The target was a response regulator from Flavobacterium sp., or possibly one domain of it.

Target sequence: MEAKTTCVVLIEDDQAMNYFHQRLFEKQNFADSVLSFTNAAAALNEIQKLKNIKKLSIFLDLNMPQMNGWQFIEALASLKLEQDLQLQLFVLSSSVNPNDLLKAKQIPEITDYLTKPLSIEMLNTINTKHS

Starting minibinder: MRKKTPKEVMESIVKKAKRAVREDRRGKGVNEEIEQEMVSILAEARRENEDDDFVHALFHHLQKKRKYLSPKLYNHLVKKLVSAL

Co-folded model of the target and the binder:
């Protein structure tokens, strides 16, 4: 009976926010590994190198000044990932934007739209709703 | 003993941050000492209340007040808030 290998990928240009979230995910034992990036291209490059991962949960900040988060989603959809990989994509924003929320609901690759900073309550909700 | 709320902790830090700006403008060069006082305030508050809701609220307040902090001090305070322990 082999334990499933799970990975969280954080994509956020604010280093302090990445550090806070990484510590939160680690404290809650949310995944077997947690990787953080301040650059979307670097994240995509590392994601396509992942091996022996059964579940990948990506938390993507939409409000990065140097990258269109929507372009990241398109690039992610173009990657050839392992067929049995469970992929979840959560998009983060500092505040609820009705236009972004509506747009996120139209994109099937997006699992949920969340506000930052993430909380333990939010992580628990993710586990019950999307596991 | 009543523990300080996240708002009260952050108000203390902002007050010290404003003093640090005034003293730097006067050429006193005491920013490092005042910065250590702010770190100590945060560290004590974090040690006295390890409730995750308290930590989350304090981080949220710290982000809201980052305009009063240098980028270096802000990052240092965040690291102290979420220390490895």
């Amino acid at each position: 009976m082999e334990a499933k290998t799970t990975c969280v990928v954080l994509i956020e240009d604010d280093q302090a926010m990445n550090y806070f979230h990484q510590r939160l995910f680690e404290k809650q034992n949310f995944a077997d590994s947690v990787l953080s990036f301040t650059n979307a291209a670097a994240a995509l490059n590392e994601i396509q190198k992942l091996k022996n991962i059964k579940k990948l949960s990506i938390f993507l900040d939409l409000n990065m000044p140097q990258m269109n988060g929507w372009q990241f989603i398109e690039a992610l959809a173009s990657l050839k990932l392992e067929q049995d990989l469970q992929l979840q994509l959560f998009v983060l924003s500092s505040s609820v934007n009705p236009n972004d929320l509506l747009k996120a609901k139209q994109i099937p690759e997006i699992t949920d739209y969340l506000t930052k900073p993430l909380s333990i309550e939010m992580l628990n909700t993710i586990n019950t709703k999307h596991s | 003993m009543r523990k300080k709320t996240p708002k009260e902790v952050m108000e203390s830090i902002v007050k010290k941050a404003k003093r640090a700006v005034r003293e730097d403008r006067r050429g006193k060069g005491v920013n490092e000492e005042i910065e250590q006082e702010m770190v100590s305030i945060l560290a004590e508050a974090r040690r006295e209340n390890e409730d995750d809701d308290f930590v989350h609220a304090l981080f949220h307040h710290l982000q809201k007040k980052r305009k009063y902090l240098s980028p270096k001090l802000y990052n240092h305070l965040v690291k102290k808030l979420v220390s490895a322990l």

All structures and binding outcomes described here were predicted by computation, and none was measured in an assay.

The first round made p.Glu50His and p.Val55Ala in the binder. Glu50, in a loop, had no lasting target contact, and Val55, on helix 3, only grazed target Phe20. Predicted binding was essentially unchanged, so the starting design remained the incumbent. Neither new residue engaged the target steadily, suggesting that little had been at stake.

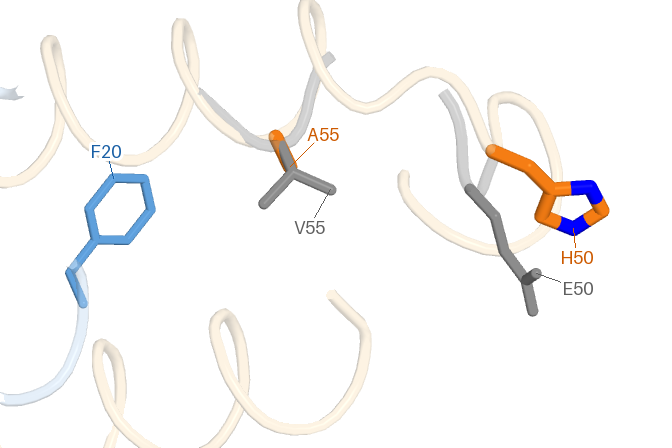
Binder p.Val55Ala and p.Glu50His with target Phe20, showing old side chains in gray, new ones in orange and target residues in blue. In every panel, a dashed line is a polar contact in that particular model; only those that persist from model to model count as bonds in the text.

Round 2 combined p.Val55Leu, p.Phe59Tyr and p.Val82Glu. Val55 brushed target Phe20, Phe59 on helix 3 lay against target Met17, Phe20 and Pro117, and Val82 on helix 4 met target Tyr19, Phe20 and Arg23. The variant was expected to be a weaker binder and was dropped. It could not be placed reliably on the target. Bringing a hydroxyl and a carboxylate to largely nonpolar contacts may have been costly.

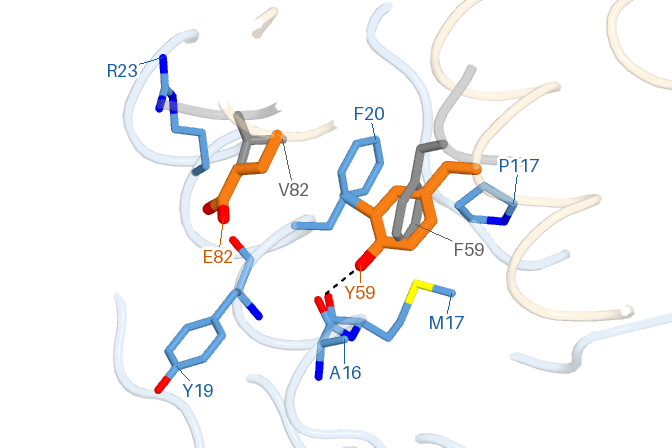
Binder p.Phe59Tyr and p.Val82Glu with target Ala16, Met17, Tyr19, Phe20, Arg23 and Pro117.

Round 3 tried p.Phe59Tyr with p.Arg66Glu and p.Ala84Val. Phe59 held the same nonpolar patch, Arg66 on helix 3 formed a salt bridge with target Asp14, and loop residue Ala84 had no regular partner. The set was predicted to diminish binding, and the incumbent stayed. Again the binding mode was uncertain. The recurring tyrosine was a suspect, but so was a charge reversal that could repel Asp14.

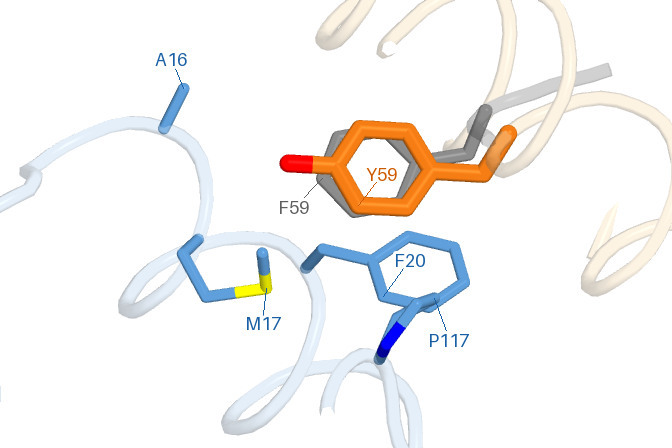
Binder p.Phe59Tyr with target Ala16, Met17, Phe20 and Pro117.

Round 4 made one substitution, p.Asn75Leu, on helix 4, where the asparagine scarcely reached target Ala16. It was predicted to boost binding greatly and gave a new incumbent. Leu75 packed against target Gln15 and Ala16. Elsewhere, binder Leu85 gained a backbone hydrogen bond to target Arg23 and contact with target Lys27, while binder Arg66 lost its salt bridge. Leucine probably covered this bit of target helix better than a polar amide could, and it also favors helix formation.

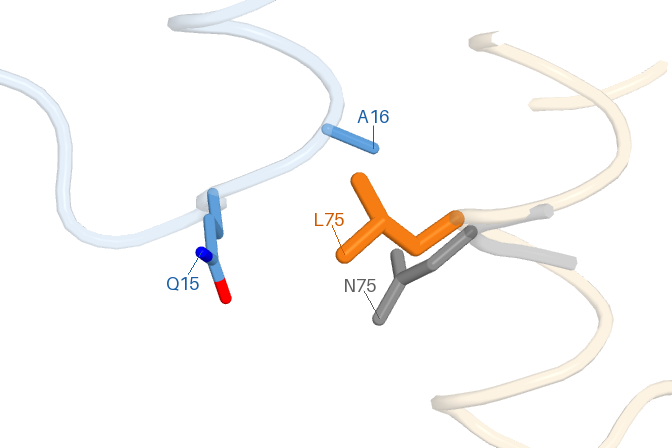
Binder p.Asn75Leu with target Gln15 and Ala16.

In round 5 the substitutions were p.Ala20Gly and p.Leu85Trp. Ala20, on helix 1, made no consistent target contact; the C-terminal Leu85 rested on target Arg23 and Lys27, with a backbone hydrogen bond to the former. This variant came out far ahead in the prediction and took over as incumbent. Trp85 preserved those contacts and added target Phe20 and Leu24, whereas Gly20 stayed off the interface. The broad indole, able to cover both nonpolar and long basic side chains, was the likelier cause, though it was not tested alone.

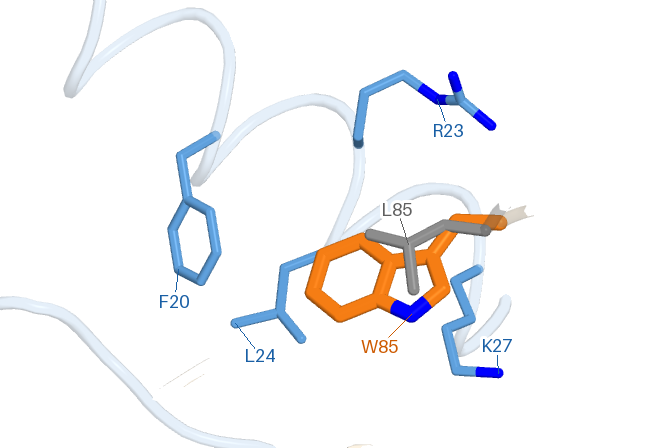
Binder p.Leu85Trp with target Phe20, Arg23, Leu24 and Lys27.

Round 6 paired p.Phe59Leu with p.Leu75Ile. Phe59 touched target Met17, Phe20 and Pro117, and Leu75 touched target Gln15 and Ala16. The pair was predicted to be harmful and was not kept. Leu59 retained its partners, but Ile75 reached only Ala16. Binder His56 lost its contact with Phe20 and its hydrogen bond to the backbone of target Leu118, although binder Tyr74 picked up target Asp14. Side-chain shape, beyond hydrophobicity alone, seemed to matter at one or both positions.

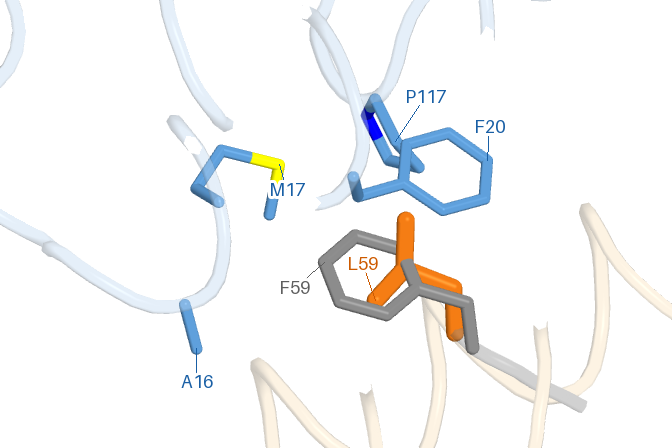
Binder p.Phe59Leu with target Ala16, Met17, Phe20 and Pro117.

Round 7 brought p.Gln63Met on helix 3 together with p.Val78Ala and p.Val82Thr on helix 4. Gln63 lay on target Met17, Val78 on target Ala16, and Val82 on target Tyr19, Phe20 and Arg23. The result was expected to be a stronger binder and became the incumbent. Met63 added target Pro117, Ala78 kept Ala16, and Thr82 gave up only Tyr19. Binder Phe59 now also reached Ala16, while binder Arg66 and Tyr74 engaged target Asp14 through a salt bridge and a hydrogen bond, respectively. Methionine may have suited the nonpolar patch and alanine allowed a closer approach, but the credit could not be divided.

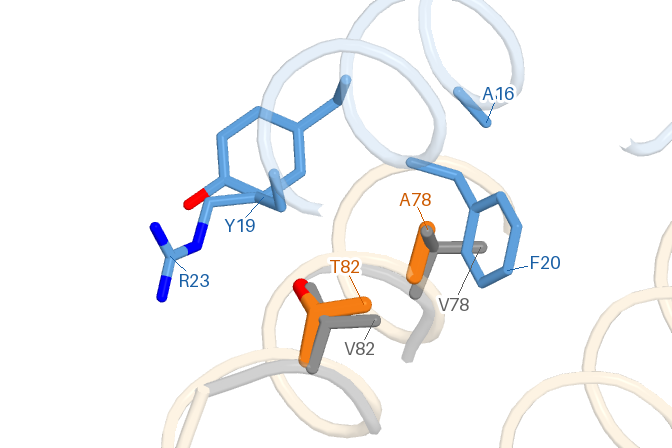
Binder p.Val82Thr and p.Val78Ala with target Ala16, Tyr19, Phe20 and Arg23.

Round 8 introduced p.Asp52Tyr and p.Asp53Ser on helix 3. Asp52 formed a salt bridge with target Lys27 and leaned on target Ile120; Asp53 had no stable partner. The variant came out behind in the prediction and was discarded. Tyr52 packed against target Leu24 and Ile120 and hydrogen-bonded to the Ile120 backbone, while Ser53 remained unengaged. The new contacts perhaps could not repay the missing salt bridge, and binder Leu75 also lost a contact it had by then acquired with target Tyr19.

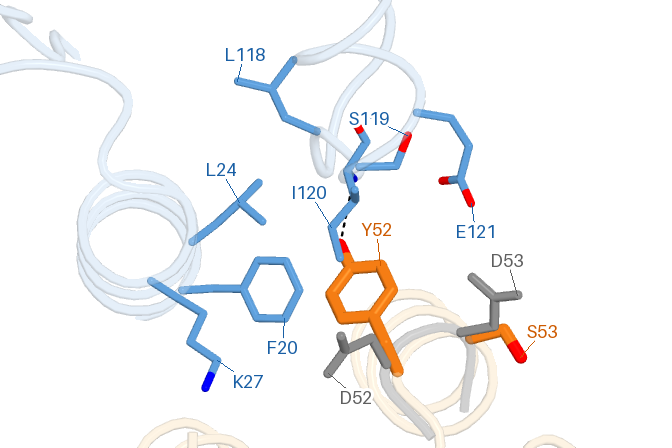
Binder p.Asp52Tyr and p.Asp53Ser with target Phe20, Leu24, Lys27, Leu118, Ser119, Ile120 and Glu121.

Round 9 tested p.His56Ser alone. This helix 3 histidine packed against target Phe20, Pro117 and Ser119 and hydrogen-bonded to the backbone of Pro117 and Leu118. The substitution was predicted to diminish binding, so His56 stayed. Serine merely skimmed Phe20, apparently too short either to fill the space or to reach the backbone of the target loop.

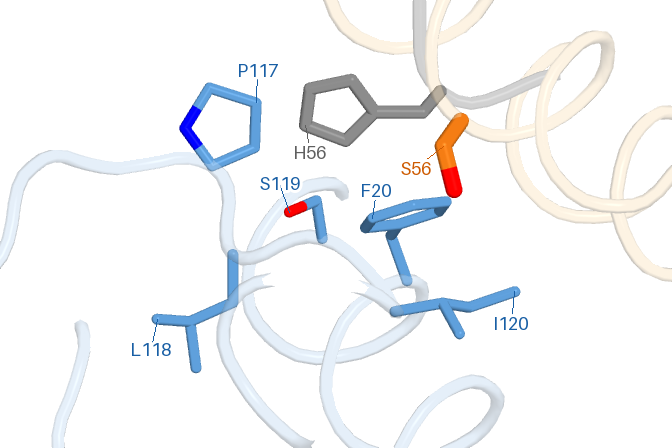
Binder p.His56Ser with target Phe20, Pro117, Leu118, Ser119 and Ile120.

Round 10 made p.Tyr74Ala on helix 4, where the tyrosine hydrogen-bonded to target Asp14 and lay against it and Ala16. It was predicted to be harmless but no real gain, leaving the incumbent in place. Ala74 hardly touched Ala16, binder Met63 lost target Pro117, and binder Leu75 lost Ala16. The contacts did not explain such tolerance; the tyrosine's interactions may have been worth less than they looked.

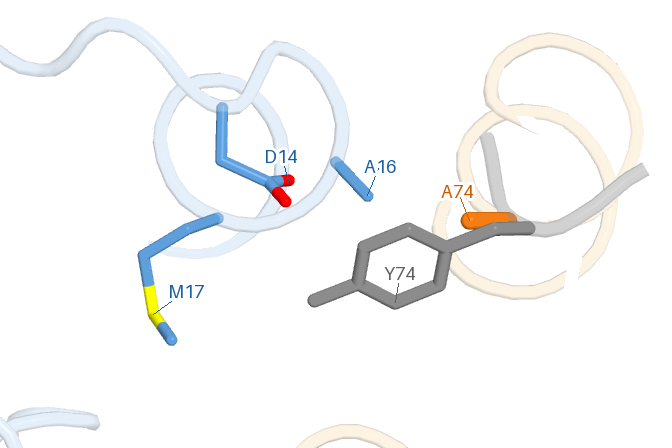
Binder p.Tyr74Ala with target Asp14, Ala16 and Met17.

Round 11 grouped p.Met63His, p.Arg66Leu and p.Ala78Val. Met63 covered target Met17 and Pro117, Arg66 paired with target Asp14, and Ala78 sat against target Ala16. The prediction put this variant behind, and it was set aside. His63 kept Met17 but traded Pro117 for a hydrogen bond to Asp14. Leu66 had no steady partner, and binder Lys67 took over the salt bridge. Val78 added target Phe20, while binder Leu75 lost target Tyr19. Poorer nonpolar packing at 63 or crowding at 78 could have been responsible.

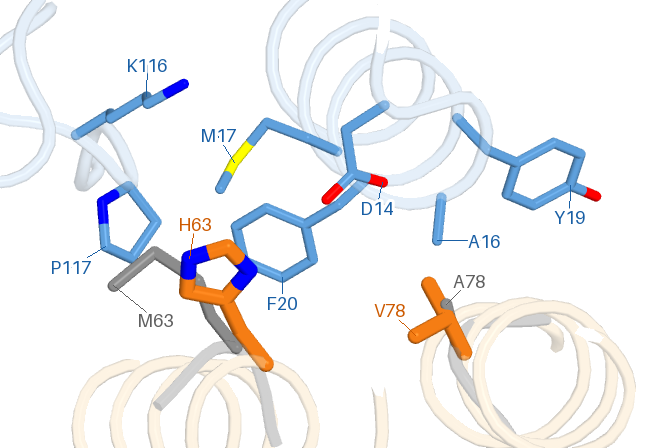
Binder p.Met63His and p.Ala78Val with target Asp14, Ala16, Met17, Tyr19, Phe20, Lys116 and Pro117.

Round 12 comprised p.Asp52Asn, p.Tyr74Trp and p.Lys79Ala. Asp52 contacted target Lys27 and Ile120, Tyr74 contacted target Asp14 and Ala16, and Lys79 on helix 4 lay along target Tyr19. The variant was expected to be a much weaker binder and was rejected. No dependable arrangement of the complex emerged. Lost charge at 52, extra bulk at 74 and lost packing at 79 were all plausible causes.

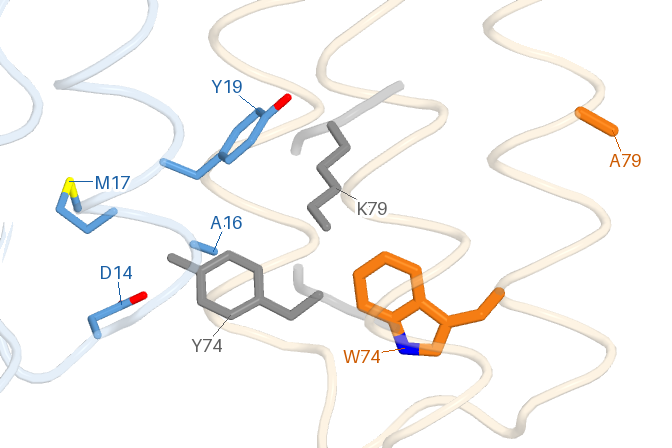
Binder p.Tyr74Trp and p.Lys79Ala, overlaid on the incumbent's pose, with target Asp14, Ala16, Met17 and Tyr19.

Round 13 changed two neighbors, with p.Tyr74Phe and p.Leu75Val. Tyr74 engaged target Asp14 and Ala16, and Leu75 spanned target Ala16 and Tyr19. Together they were predicted to be very harmful, and the incumbent stood. Phe74 kept only Ala16, Val75 fell out of steady contact, and binder Met63 and Ala78 lost target Pro117 and Ala16, respectively. Since alanine had been tolerated at 74, the shorter, beta-branched valine was the likelier culprit.

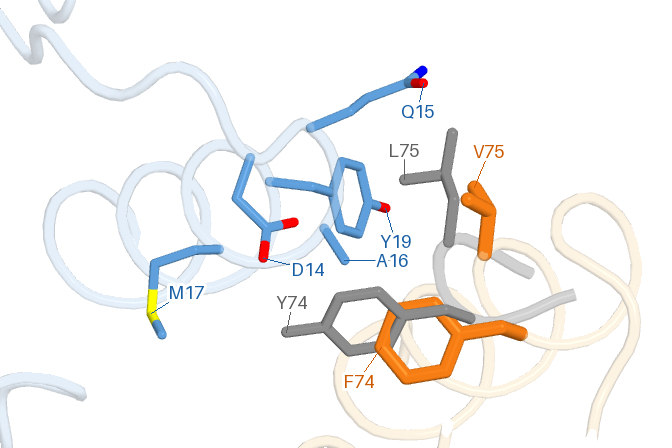
Binder p.Tyr74Phe and p.Leu75Val with target Asp14, Gln15, Ala16, Met17 and Tyr19.

Round 14 joined p.Asp52Glu to p.Trp85Arg. Asp52 bridged to target Lys27 and touched Ile120; Trp85 covered target Phe20, Arg23, Leu24 and Lys27. The pair was predicted to diminish binding and was not carried forward. Glu52 kept Ile120 but lost the salt bridge despite its charge, and Arg85 made no lasting contact. Binder Thr82 gained a backbone hydrogen bond to Lys27, but binder Arg46 came close to that like charge and binder Leu75 lost target Tyr19. Arginine was probably a poor match for an already basic patch.

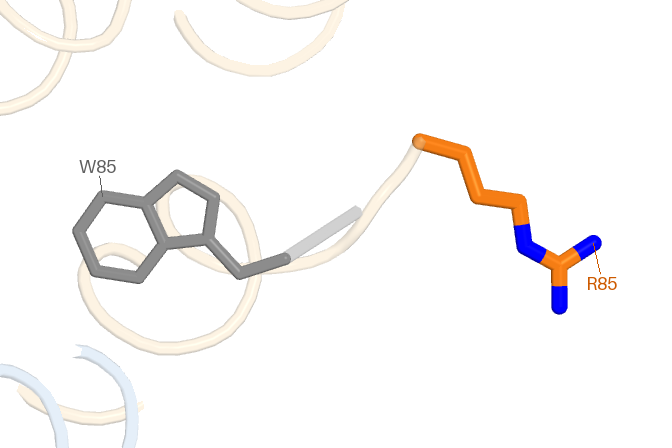
Binder p.Trp85Arg, with the incumbent overlaid on the new pose and no target residue near enough to draw.

Round 15 made p.His56Ile and p.Phe59Glu. His56 held target Phe20 and the loop from Pro117 to Ser119, while Phe59 lay among target Ala16, Met17, Phe20 and Pro117. This variant came out far behind in the prediction and was dropped. Its position on the target was unresolved. Isoleucine could not supply histidine's hydrogen bonds, and glutamate would presumably have buried a charge among nonpolar groups.

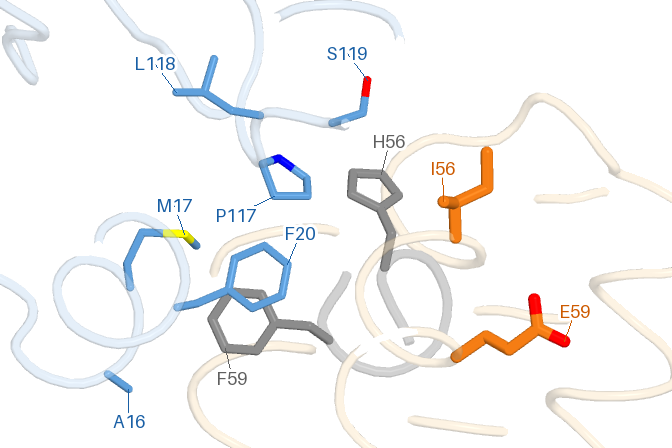
Binder p.His56Ile and p.Phe59Glu with target Ala16, Met17, Phe20, Pro117, Leu118 and Ser119.

Round 16 combined p.Phe59Lys and p.Leu75Glu, replacing the ring against target Ala16, Met17, Phe20 and Pro117 and the leucine against target Ala16 and Tyr19. A much weaker binder was expected, and the incumbent remained. No convincing complex was found, probably because both charges would have had to shed water without a compensating partner.

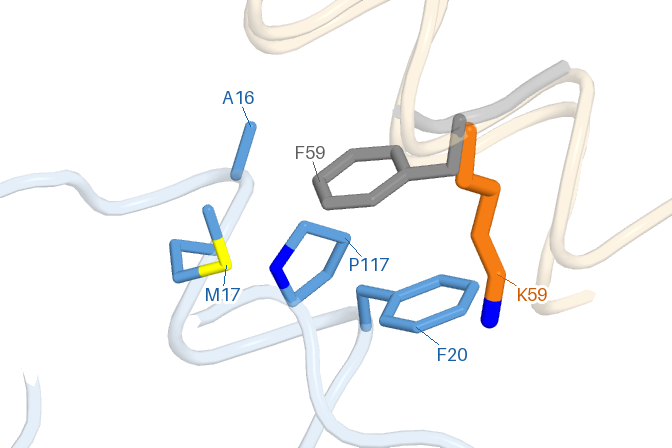
Binder p.Phe59Lys, overlaid on the incumbent's pose, with target Ala16, Met17, Phe20 and Pro117.

Round 17 introduced p.His56Trp, p.His76Lys and p.Trp85Leu. His56 engaged target Phe20 and the Pro117 loop, His76 on helix 4 had no regular partner, and Trp85 covered target Phe20, Arg23, Leu24 and Lys27. The set was predicted to diminish binding sharply and was not adopted. Trp56 reproduced the histidine's contacts and Lys76 made no steady ones, but Leu85 retained only Lys27 and the backbone hydrogen bond to Arg23. Binder Leu75 lost target Tyr19, and binder Thr82 lost Arg23. Removal of the terminal indole was the likeliest reason, in keeping with round 5, though strain at 56 could not be excluded.

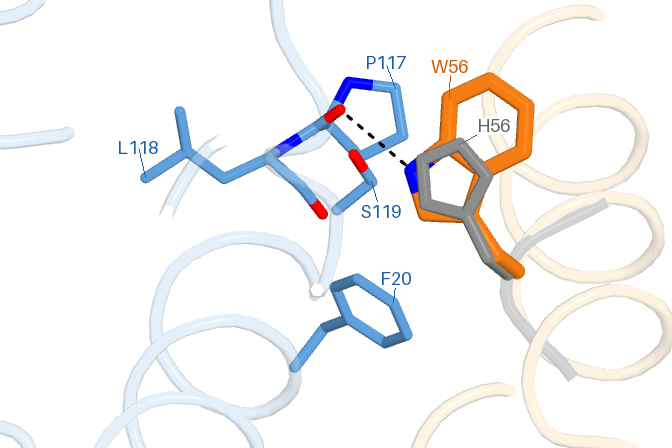
Binder p.His56Trp with target Phe20, Pro117, Leu118 and Ser119.

The best design overall was the incumbent from round 7, carrying p.Ala20Gly, p.Gln63Met, p.Asn75Leu, p.Val78Ala, p.Val82Thr and p.Leu85Trp. It was expected to be a far stronger binder than the start, and its interface was modelled with confidence.

Final sequence: MRKKTPKEVMESIVKKAKRGVREDRRGKGVNEEIEQEMVSILAEARRENEDDDFVHALFHHLMKKRKYLSPKLYLHLAKKLTSAW

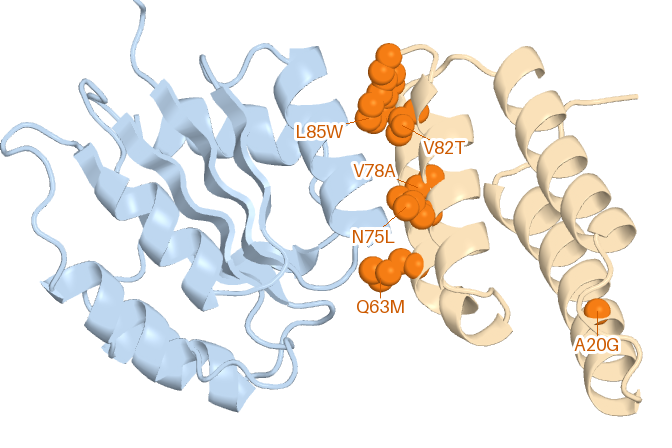
The whole final complex, with the target pale blue, the binder pale orange and side chains differing from the start as orange spheres.

The predictions favored a binder that covered the nonpolar face formed by target Ala16, Met17, Tyr19, Phe20 and Pro117. On the binder, the clearest preferences were leucine at 75 and histidine at 56, the latter combining packing with hydrogen bonds to the target's loop backbone. Evidence from combined substitutions supported phenylalanine at 59, tryptophan at 85 reaching target Leu24 and the neighboring basic side chains, and aspartate at 52 opposite target Lys27. Met63, Ala78 and Thr82 were favored as a group, while Tyr74 was dispensable. The predictions argued against shortening 56 to serine and, with less certainty about individual blame, against charge at 59 or 75, a hydroxyl at 59, beta-branching at 75, and a smaller or basic side chain at 85.